The starting design was an antibody Fv against the small ribosomal subunit protein uS11 of Coprothermobacter proteolyticus. All structures and changes in binding were computed, not measured.

Target: MAQKKRKERRYVPYGVAHIHSTFNNTIITITDPNGAVLAWASGGFFFKGTRKGTPYAAQLASESVAKKVQQTYGMKEIDVFVKGPGPGRETAIRALQAVGLDVKSIKDVTPIPHNGCRPPKARRV

Starting design: VH: QVQLVQSGAEVKKPGASVKVSCKAFGYDFTDGAMHWVRQAPGQGLEWVGWIITLIGITRYAQKFQGRVTMTRDTSISTAYMELSRLRSDDTAVYYCARMNESGESDNVSWGQGTMVTVSS VL: DIQMTQSPSSVSASVGDRVTIACQASQYIDDDLNWYQQRPGKAPQLLIYKASNLASGVPSRFSGSGSGTDFTLTINSLQPEDFATYYCQQYFEYPHTFGGGTKLEIK

A model of the two together, with the target as the first chain:
Amino acid sequence: MAQKKRKERRYVPYGVAHIHSTFNNTIITITDPNGAVLAWASGGFFFKGTRKGTPYAAQLASESVAKKVQQTYGMKEIDVFVKGPGPGRETAIRALQAVGLDVKSIKDVTPIPHNGCRPPKARRV
Amino acid sequence: QVQLVQSGAEVKKPGASVKVSCKAFGYDFTDGAMHWVRQAPGQGLEWVGWIITLIGITRYAQKFQGRVTMTRDTSISTAYMELSRLRSDDTAVYYCARMNESGESDNVSWGQGTMVTVSS
Amino acid sequence: DIQMTQSPSSVSASVGDRVTIACQASQYIDDDLNWYQQRPGKAPQLLIYKASNLASGVPSRFSGSGSGTDFTLTINSLQPEDFATYYCQQYFEYPHTFGGGTKLEIK
């Protein structure tokens, strides 16, 4: 009888993933619907130096955080927001799906440069 | 190697604010989160919150929500914690710390602590 | 929030003794548990992570065990430098919460 209550966990079936991918690292955070972070990981958990920014590091980070929220909070469905130009962004998204989270939407929220000046007419050599 | 150096002790009156700094040395400051933990005199440790230093996302303990703000300046490898509307029961040593997350190893380091005294 | 309950709150022991400190979580935390040592006037130092892994540079007389909700720190053959306060901490979910501490005093 005592065991029946000690395993109670917070149940969060729906969440939001934020993927921030730069050339140096990929960080994945997963929040509840209200924006409170439940878990996060980065390529730096698994590698140091230039390997932090690789697609493989992003895969490992994304798998780690996805499994954590799945096992700890029973998460099933997520919306994904992705930011930045790093090489790990697509790999991180695919890893969320591969672990078994149902990705409902994907939005790229990378900031657009303030001034989108046209390049000057090229000076030809 | 890894070192976290905090700003000096502060004495404040009730209702004021305090901002404590934490400068990181010996590792890539943007690799993780900076945590803040406090310890009232003669008491245990209490987690205040963290900031993911690269992207500025924060998480605060509920009792501090609305009174604490964590920021950082990546150009000088420095994290900040500001606590507003101070009360006498906010008197404590405030630590910054690198802490392990689920799935990490023993990559843990603590600052030396900053005493904040709130008295009338 | 997950509450962490340490026992005993203090213990008197002699150099050479074996001491066991308990930590109980109010909810399942897997093995996401740290043990810290804090000497007077100093910041905490990590002893054990993931319930049973010895941190780098920590003497082998320290050991940790447990998973789920019940955890133990054991110090074999106490040394003079081991007289300090010990804290457990869960990092299974936020907020990361600490036990109340166990003060280990010389008898």

Numbering is sequential along each chain. Binder residues carry VH or VL, and unprefixed residues are the target's.

VH A33, VH W50 and VH I52 gathered around W40 on a target strand, while VH E101 and VH E104 lay against helical F45. VH D28 and VH D31 formed salt bridges with K52, as VL D32 did with K68. This design was the first reference, the running best from which mutants were made.

## Mutant 1

VH S105->E / VH V108->E / VL E93->D ranked about level with the reference. Neither VH position held a steady contact before or after. In CDR-L3, the shorter acid went from grazing Y73 to hydrogen bonding with it and pairing with R10. Losses elsewhere, including VH E101 against F45, may have offset this.

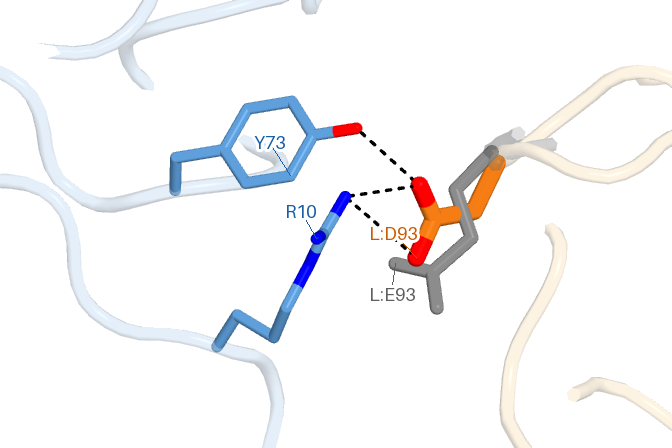
VL E93->D beside R10 and Y73, with the old side chain gray, the new one orange and target residues blue. Dashes in these pictures mark polar contacts in a single prediction; the text follows the consensus of the predictions, so the two can differ.

## Mutant 2

VH E104->Y / VL Y94->D was predicted to bind far worse. The old residues had rested on F45 and hydrogen bonded to W40, respectively. The mutant could not be placed reliably, so its contacts offered no explanation.

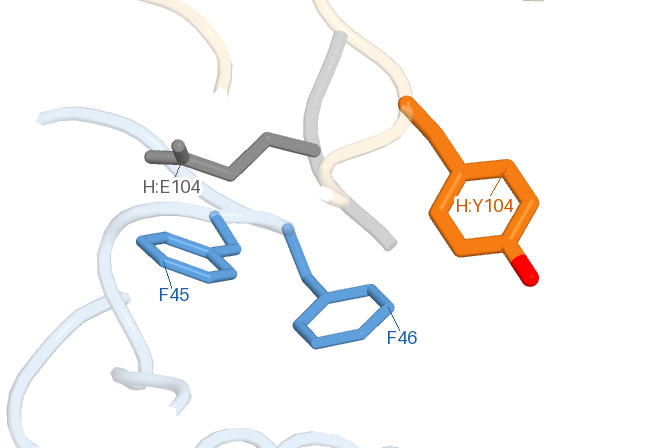
VH E104->Y near F45 and F46, with the old binder laid onto the new pose.

## Mutant 3

For VH D31->E / VH E104->M / VL F92->Y, the predicted effect was negative. VH E31 kept the K52 salt bridge and gained a backbone hydrogen bond to S42, but stopped packing against K52. VH M104 met F46 instead of F45, and VL Y92 preserved the old contacts. The pose shifted, with no single swap clearly responsible.

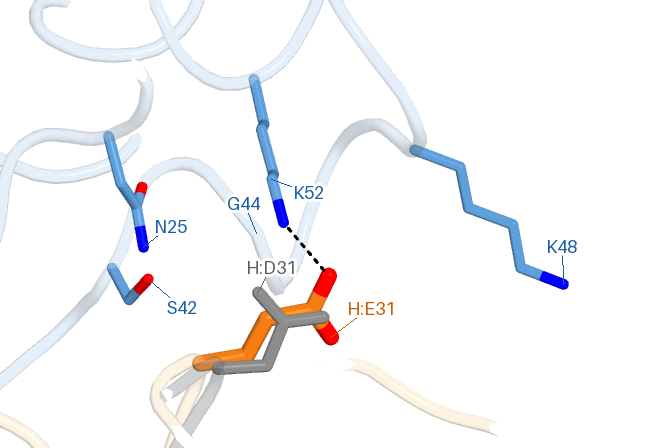
VH D31->E among S42, K48 and K52.

## Mutant 4

VH I57->A / VL E93->D ranked far worse. VH I57 in CDR-H2 had only brushed T29 and V37, and no trustworthy pose emerged. Since mutant 1 tolerated the VL swap, suspicion fell on the loss of isoleucine bulk, which may have supported the loop.

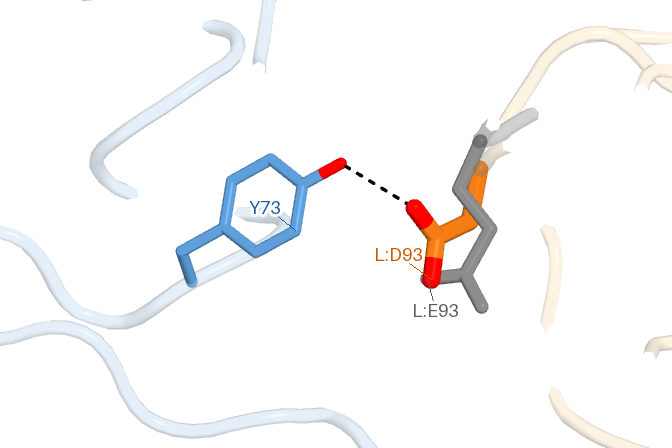
VL E93->D beside Y73.

## Mutant 5

VH G32->D / VH S102->Y / VL E93->D left predicted binding essentially unchanged. In CDR-H3, tyrosine traded serine's hydrogen bond to K68 for one to the W40 backbone and spread across A41, F45, V65 and K68. VL D93 again engaged R10 and Y73, while VH D32 stayed marginal. VH D28 lost its K52 salt bridge, perhaps cancelling the gains.

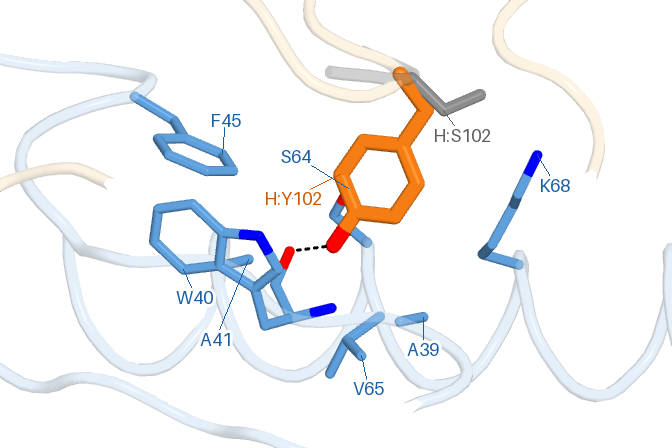
VH S102->Y among W40, A41, F45, V65 and K68.

## Mutant 6

VH I52->F / VH E104->Y was predicted to weaken binding greatly. The old side chains had lain against W40 and F45, and the mutant had no dependable pose. Either ring might have crowded the interface, though VH Y104 had also featured in mutant 2's steep drop.

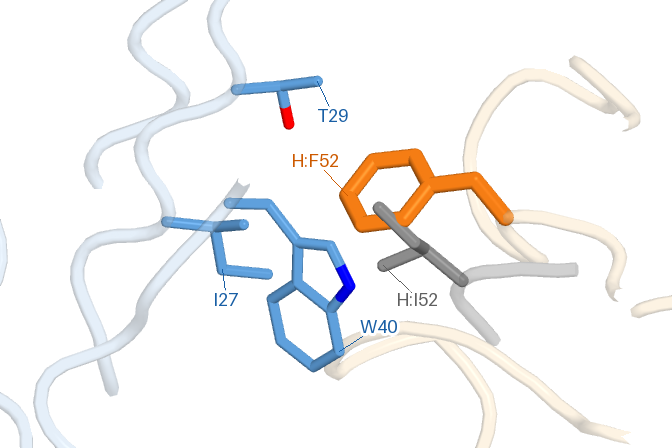
VH I52->F near I27, T29 and W40.

## Mutant 7

VH G32->D / VH S102->Y / VL Y91->E / VL E93->D was predicted to bind better and became the reference. Only VL Y91->E separated it from mutant 5. The tyrosine there had made no steady contact, whereas VL E91 hydrogen bonded to K68 through its backbone, and its charge plausibly suited that lysine too. VH Y102 leaned on K68, VL D93 paired with R10, and the VH D28 salt bridge survived.

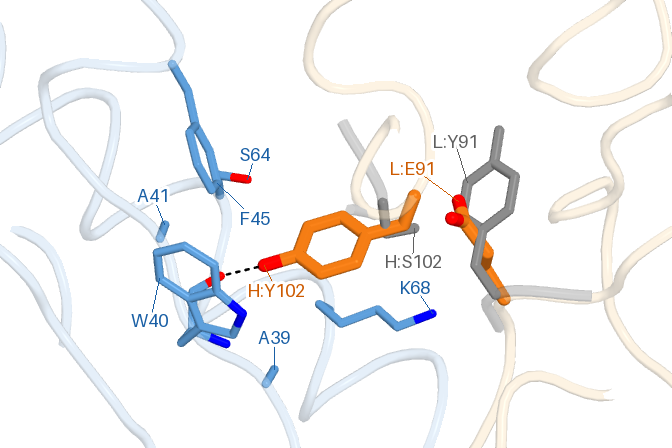
VH S102->Y / VL Y91->E with W40, F45 and K68.

## Mutant 8

The predicted effect of VH D31->S / VL Q27->E was neutral, and the reference stayed. Serine gave up the K52 salt bridge but still touched that lysine and bonded to S42. VL E27 exchanged a hydrogen bond to the E8 backbone for a salt bridge with R9, possibly compensating.

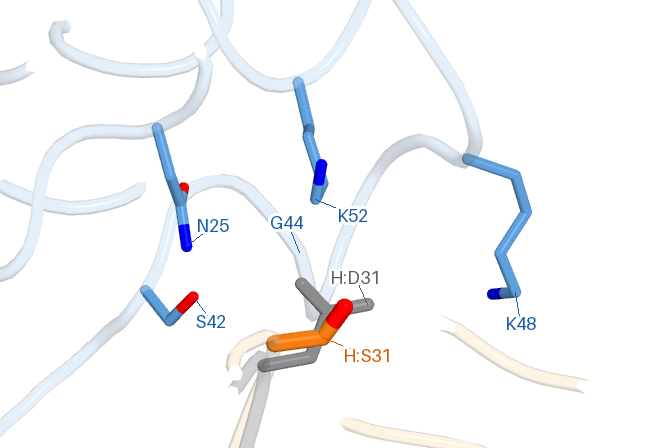
VH D31->S near S42 and K52.

## Mutant 9

VH L54->Y / VH N107->W / VL D32->S ranked worse. VH Y54 kept I27 but left H20 for a hydrogen bond to T22, and VH W107 lost a faint contact with K48. Serine removed the VL salt bridge to K68, a likely cost that was never tested alone.

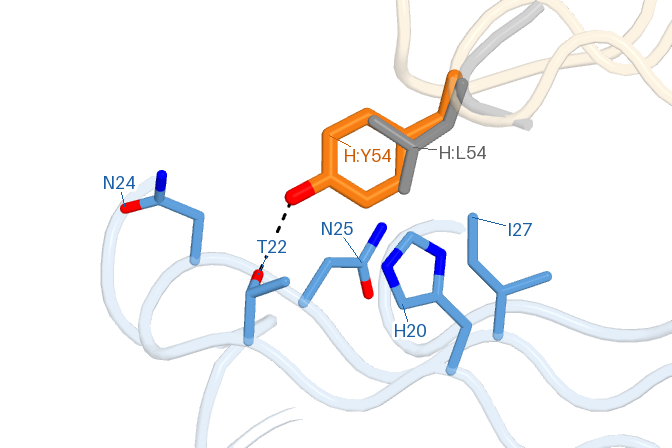
VH L54->Y beside H20, T22 and I27.

## Mutant 10

With VH D28->L / VH D31->W / VL F92->Q, the predicted effect was strongly negative. The swaps removed the CDR-H1 acids paired with K52 and the ring lying against R9 and T72. The resulting pose was too uncertain to interpret.

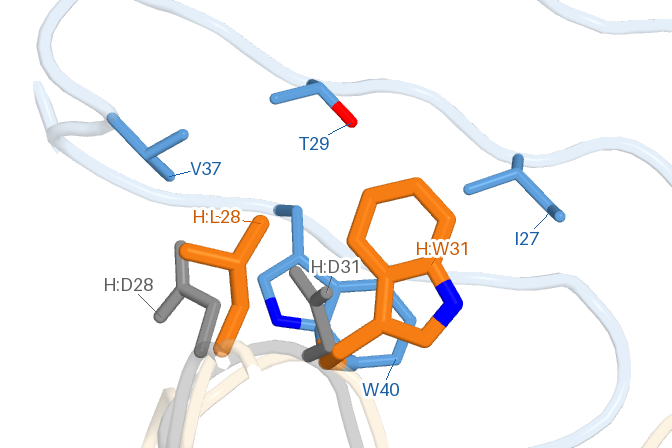
VH D28->L / VH D31->W with I27, T29, V37 and W40, the old binder laid onto the new pose.

## Mutant 11

VH D28->Y / VH D31->Y / VL F92->W was predicted to bind worse. In a shifted pose, VH Y28 reached R124, VH Y31 hydrogen bonded to K52 and the G49 backbone, and VL W92 traded R9 for Q71. These contacts apparently did not make up for those lost, notably the K52 salt bridges.

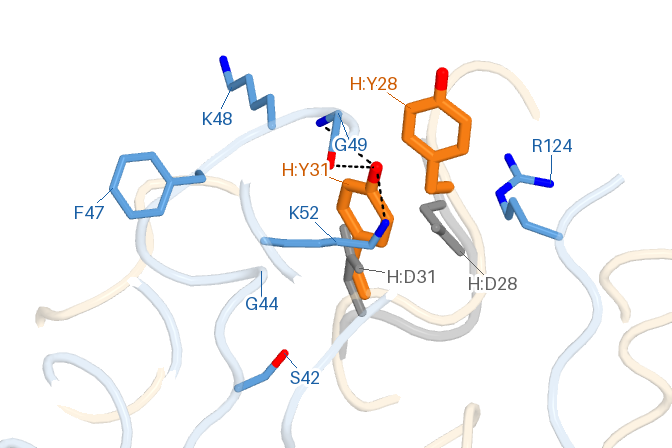
VH D28->Y / VH D31->Y with G49, K52 and R124.

## Mutant 12

VH L54->E / VH N107->I / VL D93->E / VL Y94->G was predicted to weaken binding. VH E54 left H20 for N25, and VH I107 found no steady partner. The longer VL E93 lost the R10 salt bridge, glycine removed the ring resting on L38, and the pose moved. Any of these could have contributed.

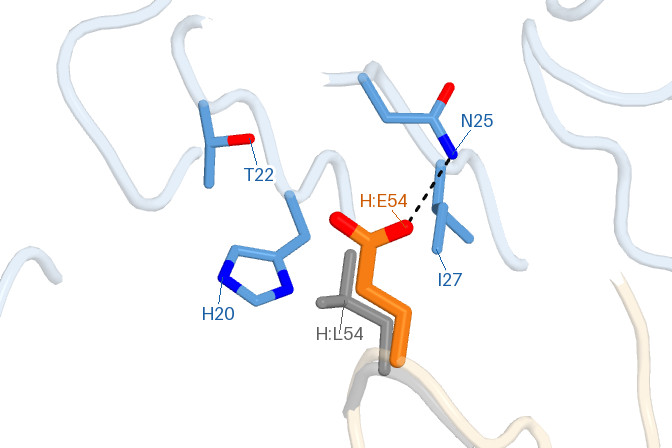
VH L54->E beside H20, N25 and I27.

## Mutant 13

VH D28->E / VH T30->F ranked slightly better and was carried forward. Glutamate preserved the K52 salt bridge, while phenylalanine skimmed N25 and I27 as threonine had, and also grazed K52. The contacts did little to explain the small gain.

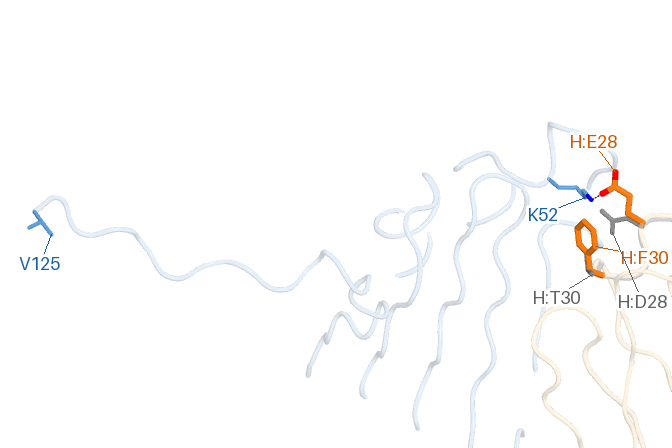
VH D28->E / VH T30->F with K52 and V125.

## Mutant 14

VH F30->T / VH E104->I / VH S105->E was predicted to strengthen binding and became the reference. Where glutamate had met F45 and S64, VH I104 lay against F45 and F46, plausibly a better match for these nonpolar rings, although the swap was not isolated. VH E105 gave up serine's contact with F45, and the restored VH T30 remained peripheral. Elsewhere, VH Y102 gained a hydrogen bond to the W40 backbone and VH E28 lost its salt bridge.

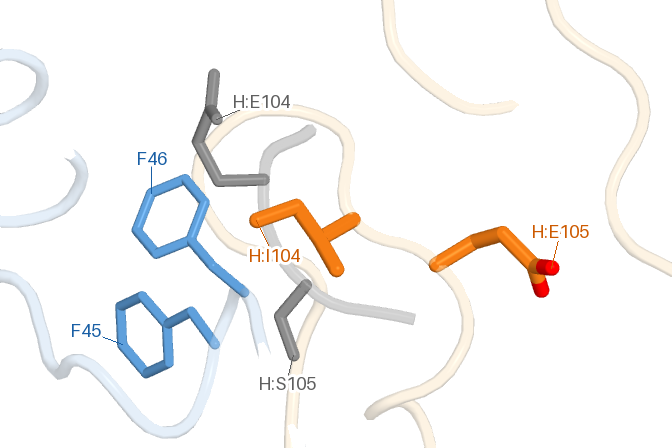
VH E104->I / VH S105->E by F45 and F46, with the old binder laid onto the new pose.

## Overall design

Mutant 14 was the best design and ranked far better than the start, with a confidently predicted interface. It carried VH D28->E / VH G32->D / VH S102->Y / VH E104->I / VH S105->E / VL Y91->E / VL E93->D.

Final design: VH: QVQLVQSGAEVKKPGASVKVSCKAFGYEFTDDAMHWVRQAPGQGLEWVGWIITLIGITRYAQKFQGRVTMTRDTSISTAYMELSRLRSDDTAVYYCARMNEYGIEDNVSWGQGTMVTVSS VL: DIQMTQSPSSVSASVGDRVTIACQASQYIDDDLNWYQQRPGKAPQLLIYKASNLASGVPSRFSGSGSGTDFTLTINSLQPEDFATYYCQQEFDYPHTFGGGTKLEIK

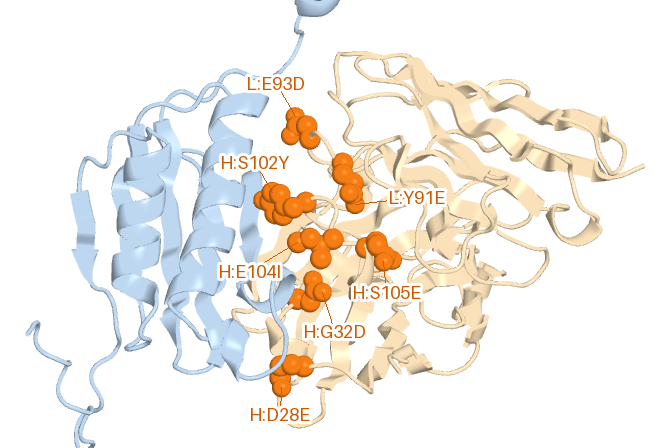
The final complex, with the target pale blue, the binder pale orange and side chains that differ from the start as orange spheres.

## What the target wanted

The predictions favored a nonpolar core flanked by acids. VH A33, VH W50 and VH I52 covered W40, with aliphatic VH L54 and VH I55 at I27 and H20. The best design added aromatic VH Y102 between W40 and K68, and branched VH I104 against F45 and F46.

Around that core, the favored arrangement placed a CDR-H1 acid at K52, VL D32 and VL E91 by K68, and the short acid VL D93 at R10. Rings at VL 92 and VL 94 covered T72 and L38.

The predictions argued against removing both acids facing K52, tyrosine at VH 104, enlarging VH I52, trimming VH I57, and replacing VH L54, VL D32 or VL Y94. Each of these warnings came from combined swaps, so the blame on any one remained an inference.